# Nanobody mutations at the interface with a dinitrogenase iron-molybdenum cofactor biosynthesis domain-containing protein

The target is a dinitrogenase iron-molybdenum cofactor biosynthesis domain-containing protein from Bacteroidota.

Target sequence: MKKRVAIPVTNEQLSEFFGECNHYEIFGIDGKIVDRERMSLPAGTTTSELPGWLEEMGITDVITFRVNPKIIHLFASKKVNLFVGVPVNSPEVLIEEYLQGKLESDEKIIREITYSTKKIDV

Starting nanobody, numbered sequentially along its chain: DVQLVESGGGLVQPGGSLRLSCAASGDISKFLFMGWYRQAPGKQRELVATIYSSGDLDYADSVKGRFTISRDNAKNTVYLQMNSLRPEDTAVYYCNAWSLIATSGRSNYWGQGTLVTVSS

The two are predicted to dock like this:
Amino acid sequence: MKKRVAIPVTNEQLSEFFGECNHYEIFGIDGKIVDRERMSLPAGTTTSELPGWLEEMGITDVITFRVNPKIIHLFASKKVNLFVGVPVNSPEVLIEEYLQGKLESDEKIIREITYSTKKIDV
Amino acid sequence: DVQLVESGGGLVQPGGSLRLSCAASGDISKFLFMGWYRQAPGKQRELVATIYSSGDLDYADSVKGRFTISRDNAKNTVYLQMNSLRPEDTAVYYCNAWSLIATSGRSNYWGQGTLVTVSS
């Protein structure tokens, strides 16, 4: 099945916080990269609305660093696969790691998210 | 790779009780959360209850006070105790888990579901 992978970007790199990015880089995948586009966040959209919006835009996968556990839960109820705790890097590096099945979570970030099950104010 | 198997569904009268079980093939202490969703025919899957690795609990408003989620880490099993059942609770109940480690590019897991029918 074809994939559309969204990477939230700030200053040319994966955004440190899911809901705070300049834009999304969207990669179309059909065994390899077949498309790349930039997509701006909708004006006035809250972080809790983003999982639904990304699903509506046909996004199948999202790569993130830090994200609130309640937001992770919202993705779980959508047809969107979410990578969490992926170390910050450029979209180009991350999408190649995605294609090779080499994306890995940073254990320190995963522990941070685990210890903070409360809402993150980002 | 994680497998989740639900059990405990069945036919019950309104006001009755059921206890659902979700057995995991792996160590459930490695999940950020586990929980239960339900889906009635022709409707979207909706969240019912969640238990987080911290021990915190969360419930849908429609089930608060009637359903209780719990876990037994030694048995790698999560439970949903459903009391005061109503016809509106009729659905396929799915176990869901989110792994803390996404080494295969997948961290969200679903069981195949167990049917609960509340018949007036």
């Amino acid at each position: 099945m074809k994939k559309r992978v969204a990477i939230p970007v700030t200053n040319e790199q994966l955004s440190e916080f899911f809901g705070e990015c300049n834009h999304y880089e969207i990669f179309g995948i059909d065994g390899k990269i077949v498309d790349r586009e930039r997509m701006s966040l909708p004006a006035g959209t809250t972080t809790s609305e983003l999982p639904g919006w990304l699903e509506e835009m046909g996004i199948t996968d999202v790569i993130t660093f830090r994200v609130n556990p309640k937001i992770i839960h919202l993705f779980a109820s959508k047809k969107v696969n979410l990578f969490v705790g992926v170390p910050v890097n450029s979209p180009e590096v991350l999408i190649e790691e995605y294609l090779q099945g080499k994306l890995e979570s940073d254990e320190k970030i995963i522990r941070e998210i685990t210890y903070s099950t409360k809402k993150i104010d980002v | 790779d994680v497998q989740l198997v639900e059990s405990g569904g069945g036919l019950v009268q309104p006001g009755g009780s059921l206890r659902l079980s979700c057995a995991a093939s792996g160590d459930i202490s490695k999940f950020l959360f586990m929980g239960w969703y339900r889906q009635a025919p022709g409707k979207q899957r909706e969240l019912v209850a969640t238990i987080y690795s911290s021990g915190d609990l969360d419930y849908a408003d429609s089930v608060k006070g009637r359903f209780t989620i719990s876990r037994d880490n030694a048995k790698n099993t999560v439970y949903l105790q459903m009391n005061s059942l109503r016809p509106e609770d009729t659905a396929v109940y799915y176990c869901n888990a989110w792994s803390l480690i996404a080494t295969s590019g997948r961290s969200n897991y679903w069981g195949q579901g167990t049917l609960v029918t509340v018949s007036s």

All structures and changes in binding described here are computed predictions, not laboratory measurements.

## CDR1 and CDR2

Trial 1 makes F33W in the binder's CDR1. The starting design has no reliable pose, so the partners of F33 are unknown. The mutation is predicted to destabilize the complex. The variant cannot be placed reliably either, leaving the result without a structural explanation, and F33 stays.

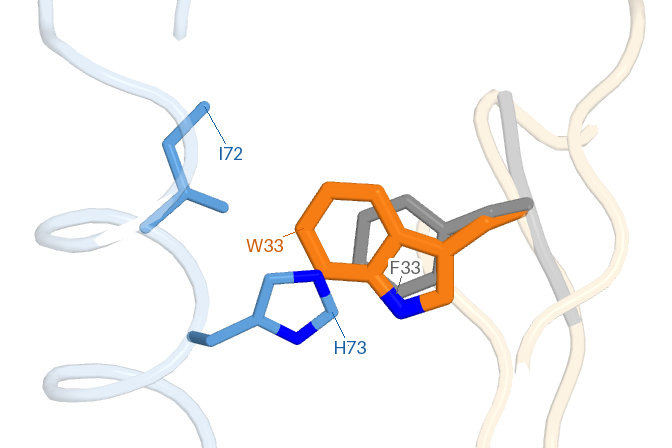
Binder mutation F33W with target I72 and H73, the old binder laid onto the new pose (old side chain gray, new one orange, target residues blue). Throughout, dashed lines are the polar contacts of just the one model drawn; the text follows the consensus of the predictions, so the two can differ.

Trial 2 makes D56V in CDR2, again with no defined contacts for the old residue. With D56V, the binder is predicted to hold the target more firmly, and it becomes the running best. A pose emerges in which V56 only grazes target T114. So light a contact suggests that removing the negative charge matters more than new packing.

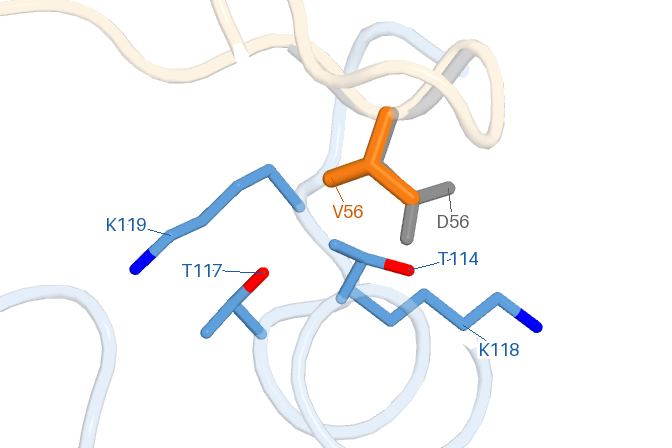
Binder mutation D56V with target T114, T117, K118 and K119, the old binder laid onto the new pose.

Trial 3 combines L32Y and Y52E. Binder L32 rests on target I72 and T114, while binder Y52 lies against target P69 and T114 and hydrogen-bonds to H73. Carrying both mutations, the binder forms a predicted interaction far weaker than that of the running best, and both are dropped. The pose is no longer defined. Crowding at position 32 or replacing a ring with a charge at 52 could be responsible, but the trial cannot separate them.

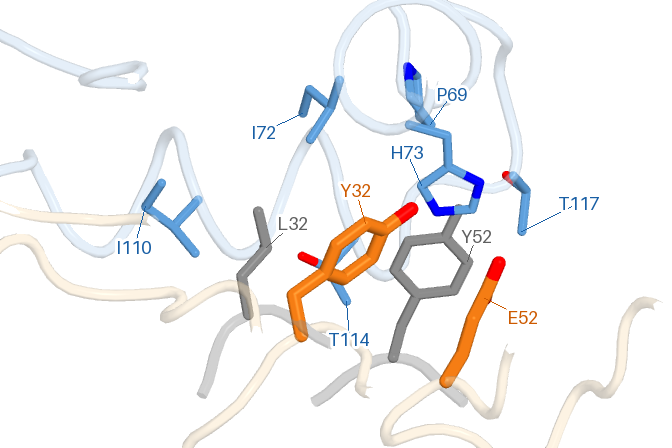
Binder mutations L32Y and Y52E with target P69, I72, H73 and T114.

Trial 4 makes S54N in CDR2, where serine sits against target T114 and Y115. Modelled in complex, the variant appears to be a weaker binder, so S54 stays. N54 keeps only the T114 contact, and binder T50 loses its hydrogen bond to target H73. A larger side chain may fit poorly this close to the target.

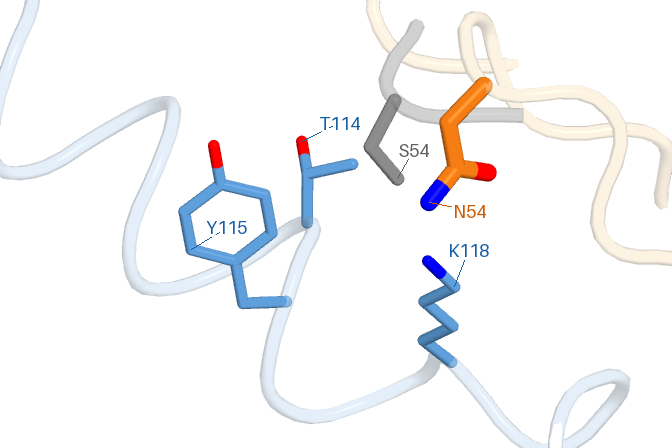
Binder mutation S54N with target T114, Y115 and K118.

## CDR3 positions 98 and 101

Trial 5 pairs W98F with I101R. Binder W98 packs against target I72, F75, A76 and L82, whereas binder I101 has no consistent partner. The pair is predicted to stabilize the complex and is carried forward. In a shifted pose, F98 retains target I72 and L82, while R101 forms a salt bridge with target E107 and leans on I110. Binder Y37, Y52 and S54 gain packing on target S77, T117 and K118, respectively, although Y37 and T50 lose hydrogen bonds to target H73. The charge pairing and the smaller ring may both help, but neither is tested alone.

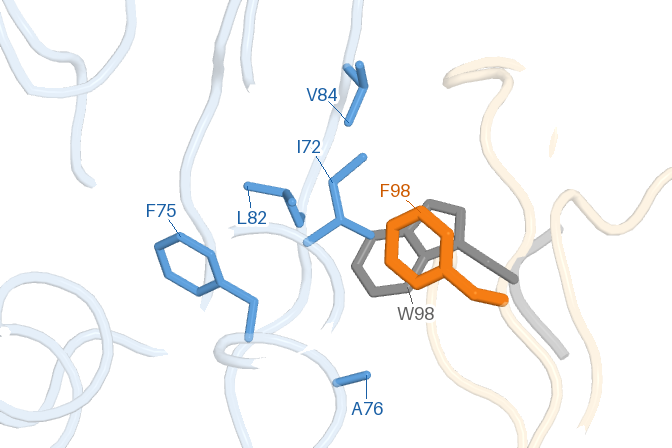
Binder mutation W98F with target I72, F75, A76 and L82.

## CDR1 position 33 and CDR2 position 56

Trial 6 makes F33L, replacing a ring that lies on target helix residues I72 and H73. With F33L, the binder is predicted to hold the target far less firmly, and the mutation is discarded. L33 reaches only H73. Binder L32 moves from target T114 to I72, and binder Y52 loses its hydrogen bond to H73. Leucine probably lacks the flat surface needed to span both helix residues.

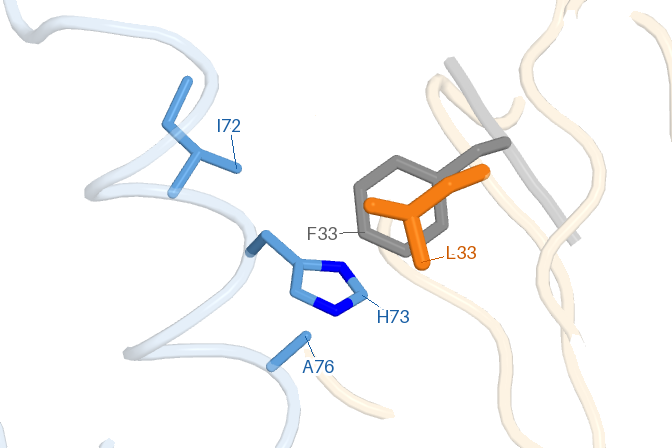
Binder mutation F33L with target I72, H73 and A76.

Trial 7 replaces the same ring with a polar amide, F33N. The predicted interaction is weaker than that of the running best, so F33 remains. N33 merely brushes target H73, again pointing to lost ring packing. Binder Y37 gains contact with target A76, and binder Q44 and S54 gain hydrogen bonds to target K78 and T117, respectively, perhaps explaining why the cost is lower than with leucine.

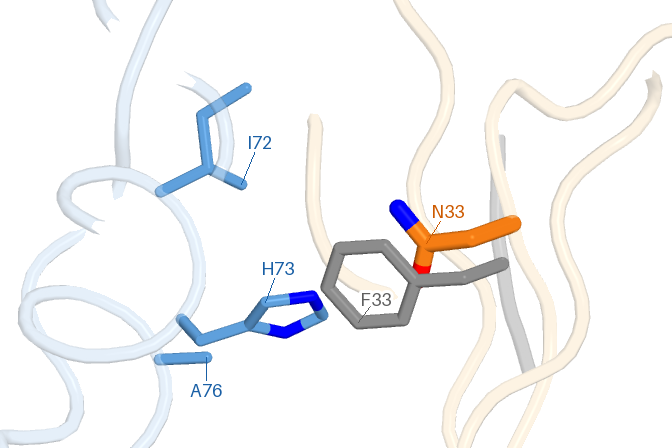
Binder mutation F33N with target I72, H73 and A76.

Trial 8 makes V56E, at a valine that now rests against target K118. The modelled variant appears to bind more weakly and is set aside. E56 still touches K118 but forms no salt bridge, and binder T50 loses its packing on target H73. As with the original aspartate, an unpaired acid may be costly to shield from water here.

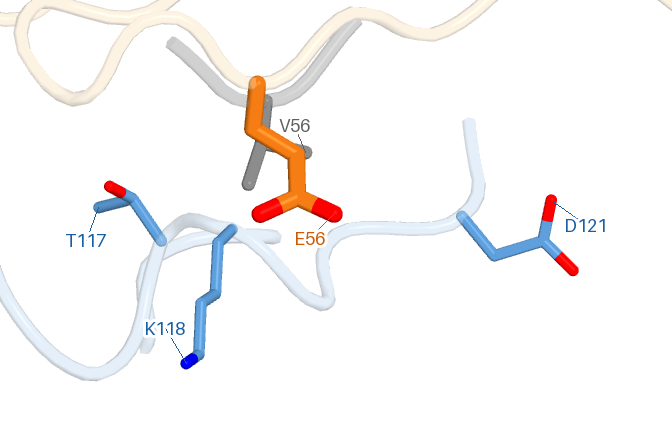
Binder mutation V56E with target T117, K118 and D121.

## CDR3 positions 100 and 102, and CDR2 positions 52 and 54

Trial 9 makes A102R in CDR3. The alanine contacts target F83, L103 and E104, and its backbone hydrogen-bonds to target S105. The mutation is predicted to stabilize the complex and joins the running best. R102 keeps F83 and trades the other contacts for a hydrogen bond to the backbone of target L82. Binder S54 gains a bond to the backbone of target T117, and binder T50 replaces Y52 in bonding to target H73. Arginine's reach and hydrogen-bond donors plausibly suit the target strand, though the distant changes may contribute.

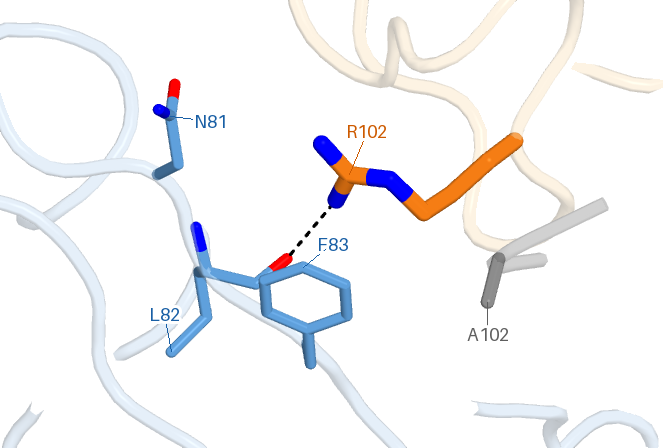
Binder mutation A102R with target N81, L82 and F83, the old binder laid onto the new pose.

Trial 10 makes L100Y, where leucine occupies a hydrophobic patch of target V84, I110 and I113. The binder is predicted to hold the target about as firmly, and L100 is retained. The pose shifts, with Y100 against target S105 and I110 and hydrogen-bonded to E107, while binder L32 and F33 lose some of their earlier packing. The new contacts seem to offset those given up.

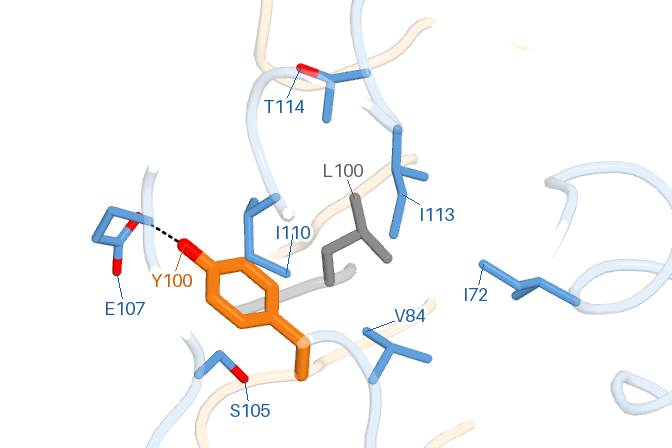
Binder mutation L100Y with target V84, S105, E107, I110 and I113.

Trial 11 combines Y52N and S54Y. Binder Y52 lies on target T117 and I120, while binder S54 hydrogen-bonds to T117 through backbone and side chain and touches target K118. The predicted interaction is weaker than that of the running best, and neither mutation is kept. In a shifted pose, N52 bonds to the backbone of target T114, and Y54 rests on target T114 and Y115. Losing the hold on T117 is a likely cause, but it cannot be assigned to either mutation alone.

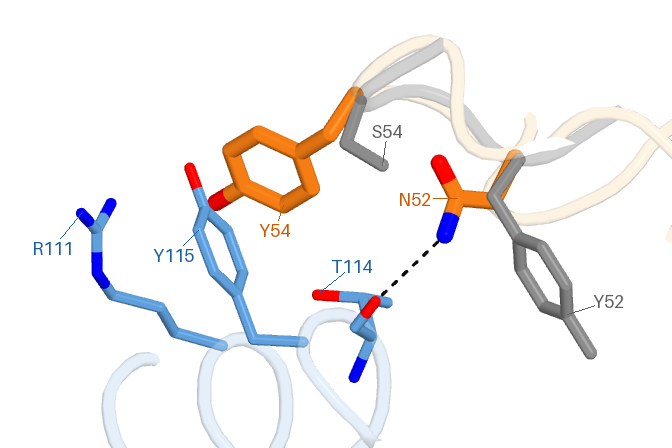
Binder mutations Y52N and S54Y with target R111, T114 and Y115, the old binder laid onto the new pose.

Trial 12 makes L100I, returning to the patch of target V84, I110 and I113. Modelled in complex, the variant seems a weaker binder, so leucine stays. I100 touches the same residues, and binder L32, T50 and R101 even gain packing. The contacts do not explain the loss.

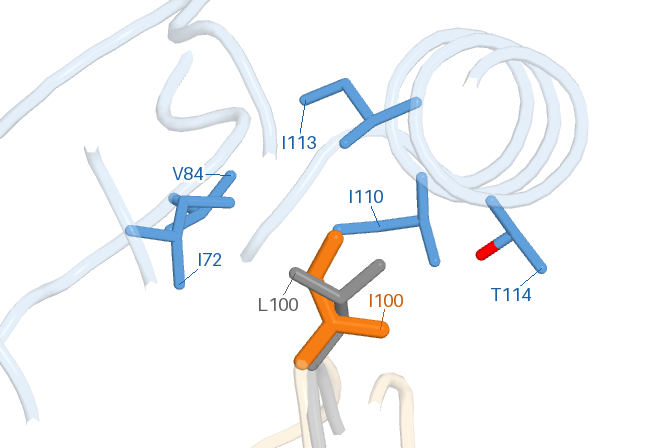
Binder mutation L100I with target V84, I110 and I113.

## CDR2 and the target's C-terminal segment

Trial 13 makes S53V, at a serine that only skims target T114 and T117. The mutation is predicted to stabilize the complex and is carried forward. V53 settles against T117, probably because its branched, nonpolar side chain offers more surface to the threonine.

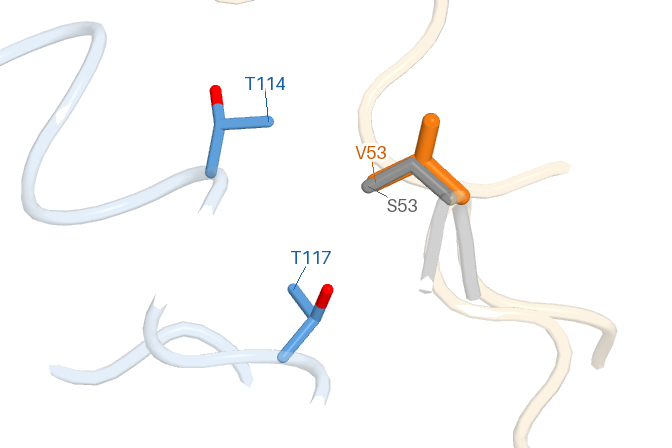
Binder mutation S53V with target T114 and T117.

Trial 14 makes V56W, where valine now lies against target I120. With V56W, the binder is expected to hold the target far less firmly, and valine is kept. W56 finds no stable partner, binder Y52 loses I120, and binder L32 and V53 lose target T117. New hydrogen bonds to target H73 and L82 do not compensate. The bulky ring likely disrupts the fit around the target's tail.

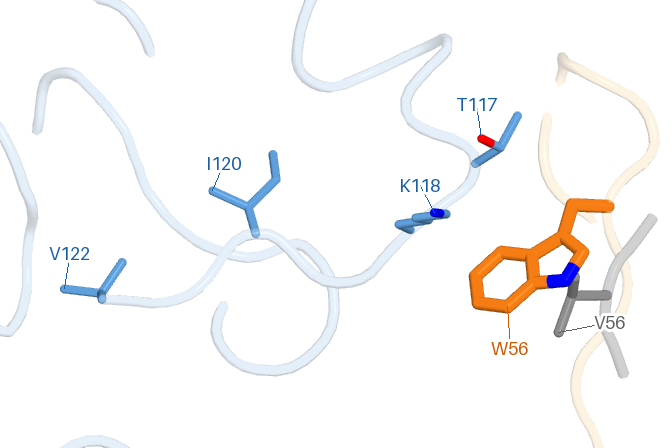
Binder mutation V56W with target T117, K118, I120 and V122.

Trial 15 makes L57V, at a leucine in marginal contact with target V122. The predicted interaction roughly matches that of the running best, which stays unchanged. V57 touches V122 just as lightly, suggesting that neither side chain contributes much.

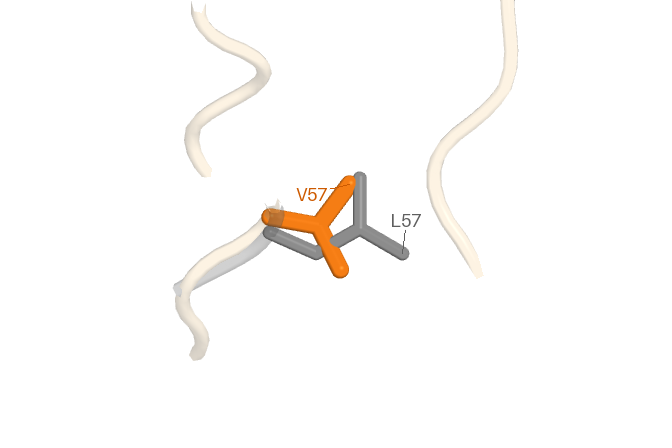
Binder mutation L57V, with no target residue near enough to be drawn.

## The whole interface

The best design overall is that of trial 13, carrying S53V, D56V, W98F, I101R and A102R. It has a confidently modelled interface and is predicted to bind far more strongly than the start.

Final sequence: DVQLVESGGGLVQPGGSLRLSCAASGDISKFLFMGWYRQAPGKQRELVATIYVSGVLDYADSVKGRFTISRDNAKNTVYLQMNSLRPEDTAVYYCNAFSLRRTSGRSNYWGQGTLVTVSS

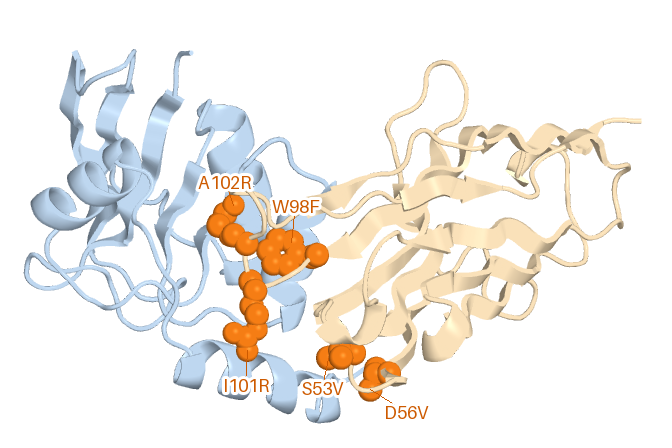
The final complex, with the target pale blue, the binder pale orange and side chains that differ from the start as orange spheres.

On the target helix bearing I72, H73 and A76, the predictions favor hydrophobic cover from binder L32, F33 and F98, with phenylalanine preferred over every alternative tried at 33. Binder T50 and N108 add hydrogen bonds, and framework Y37 and L47 add packing. In CDR3, the favored design places leucine at 100 on target V84, I110 and I113, and arginines at 101 and 102 against target E107 and the N81–F83 strand, respectively. Support for F98 and R101 comes only as a pair.

Around target T117 and I120, the predictions favor a binder with tyrosine at 52, a small hydrogen-bonding serine at 54, and compact nonpolar side chains at 53 and 56. They argue against acids or tryptophan at 56, asparagine at 54, isoleucine at 100, and both double mutations that remove Y52. Tyrosine at 100 and valine at 57 are tolerated, with no predicted gain.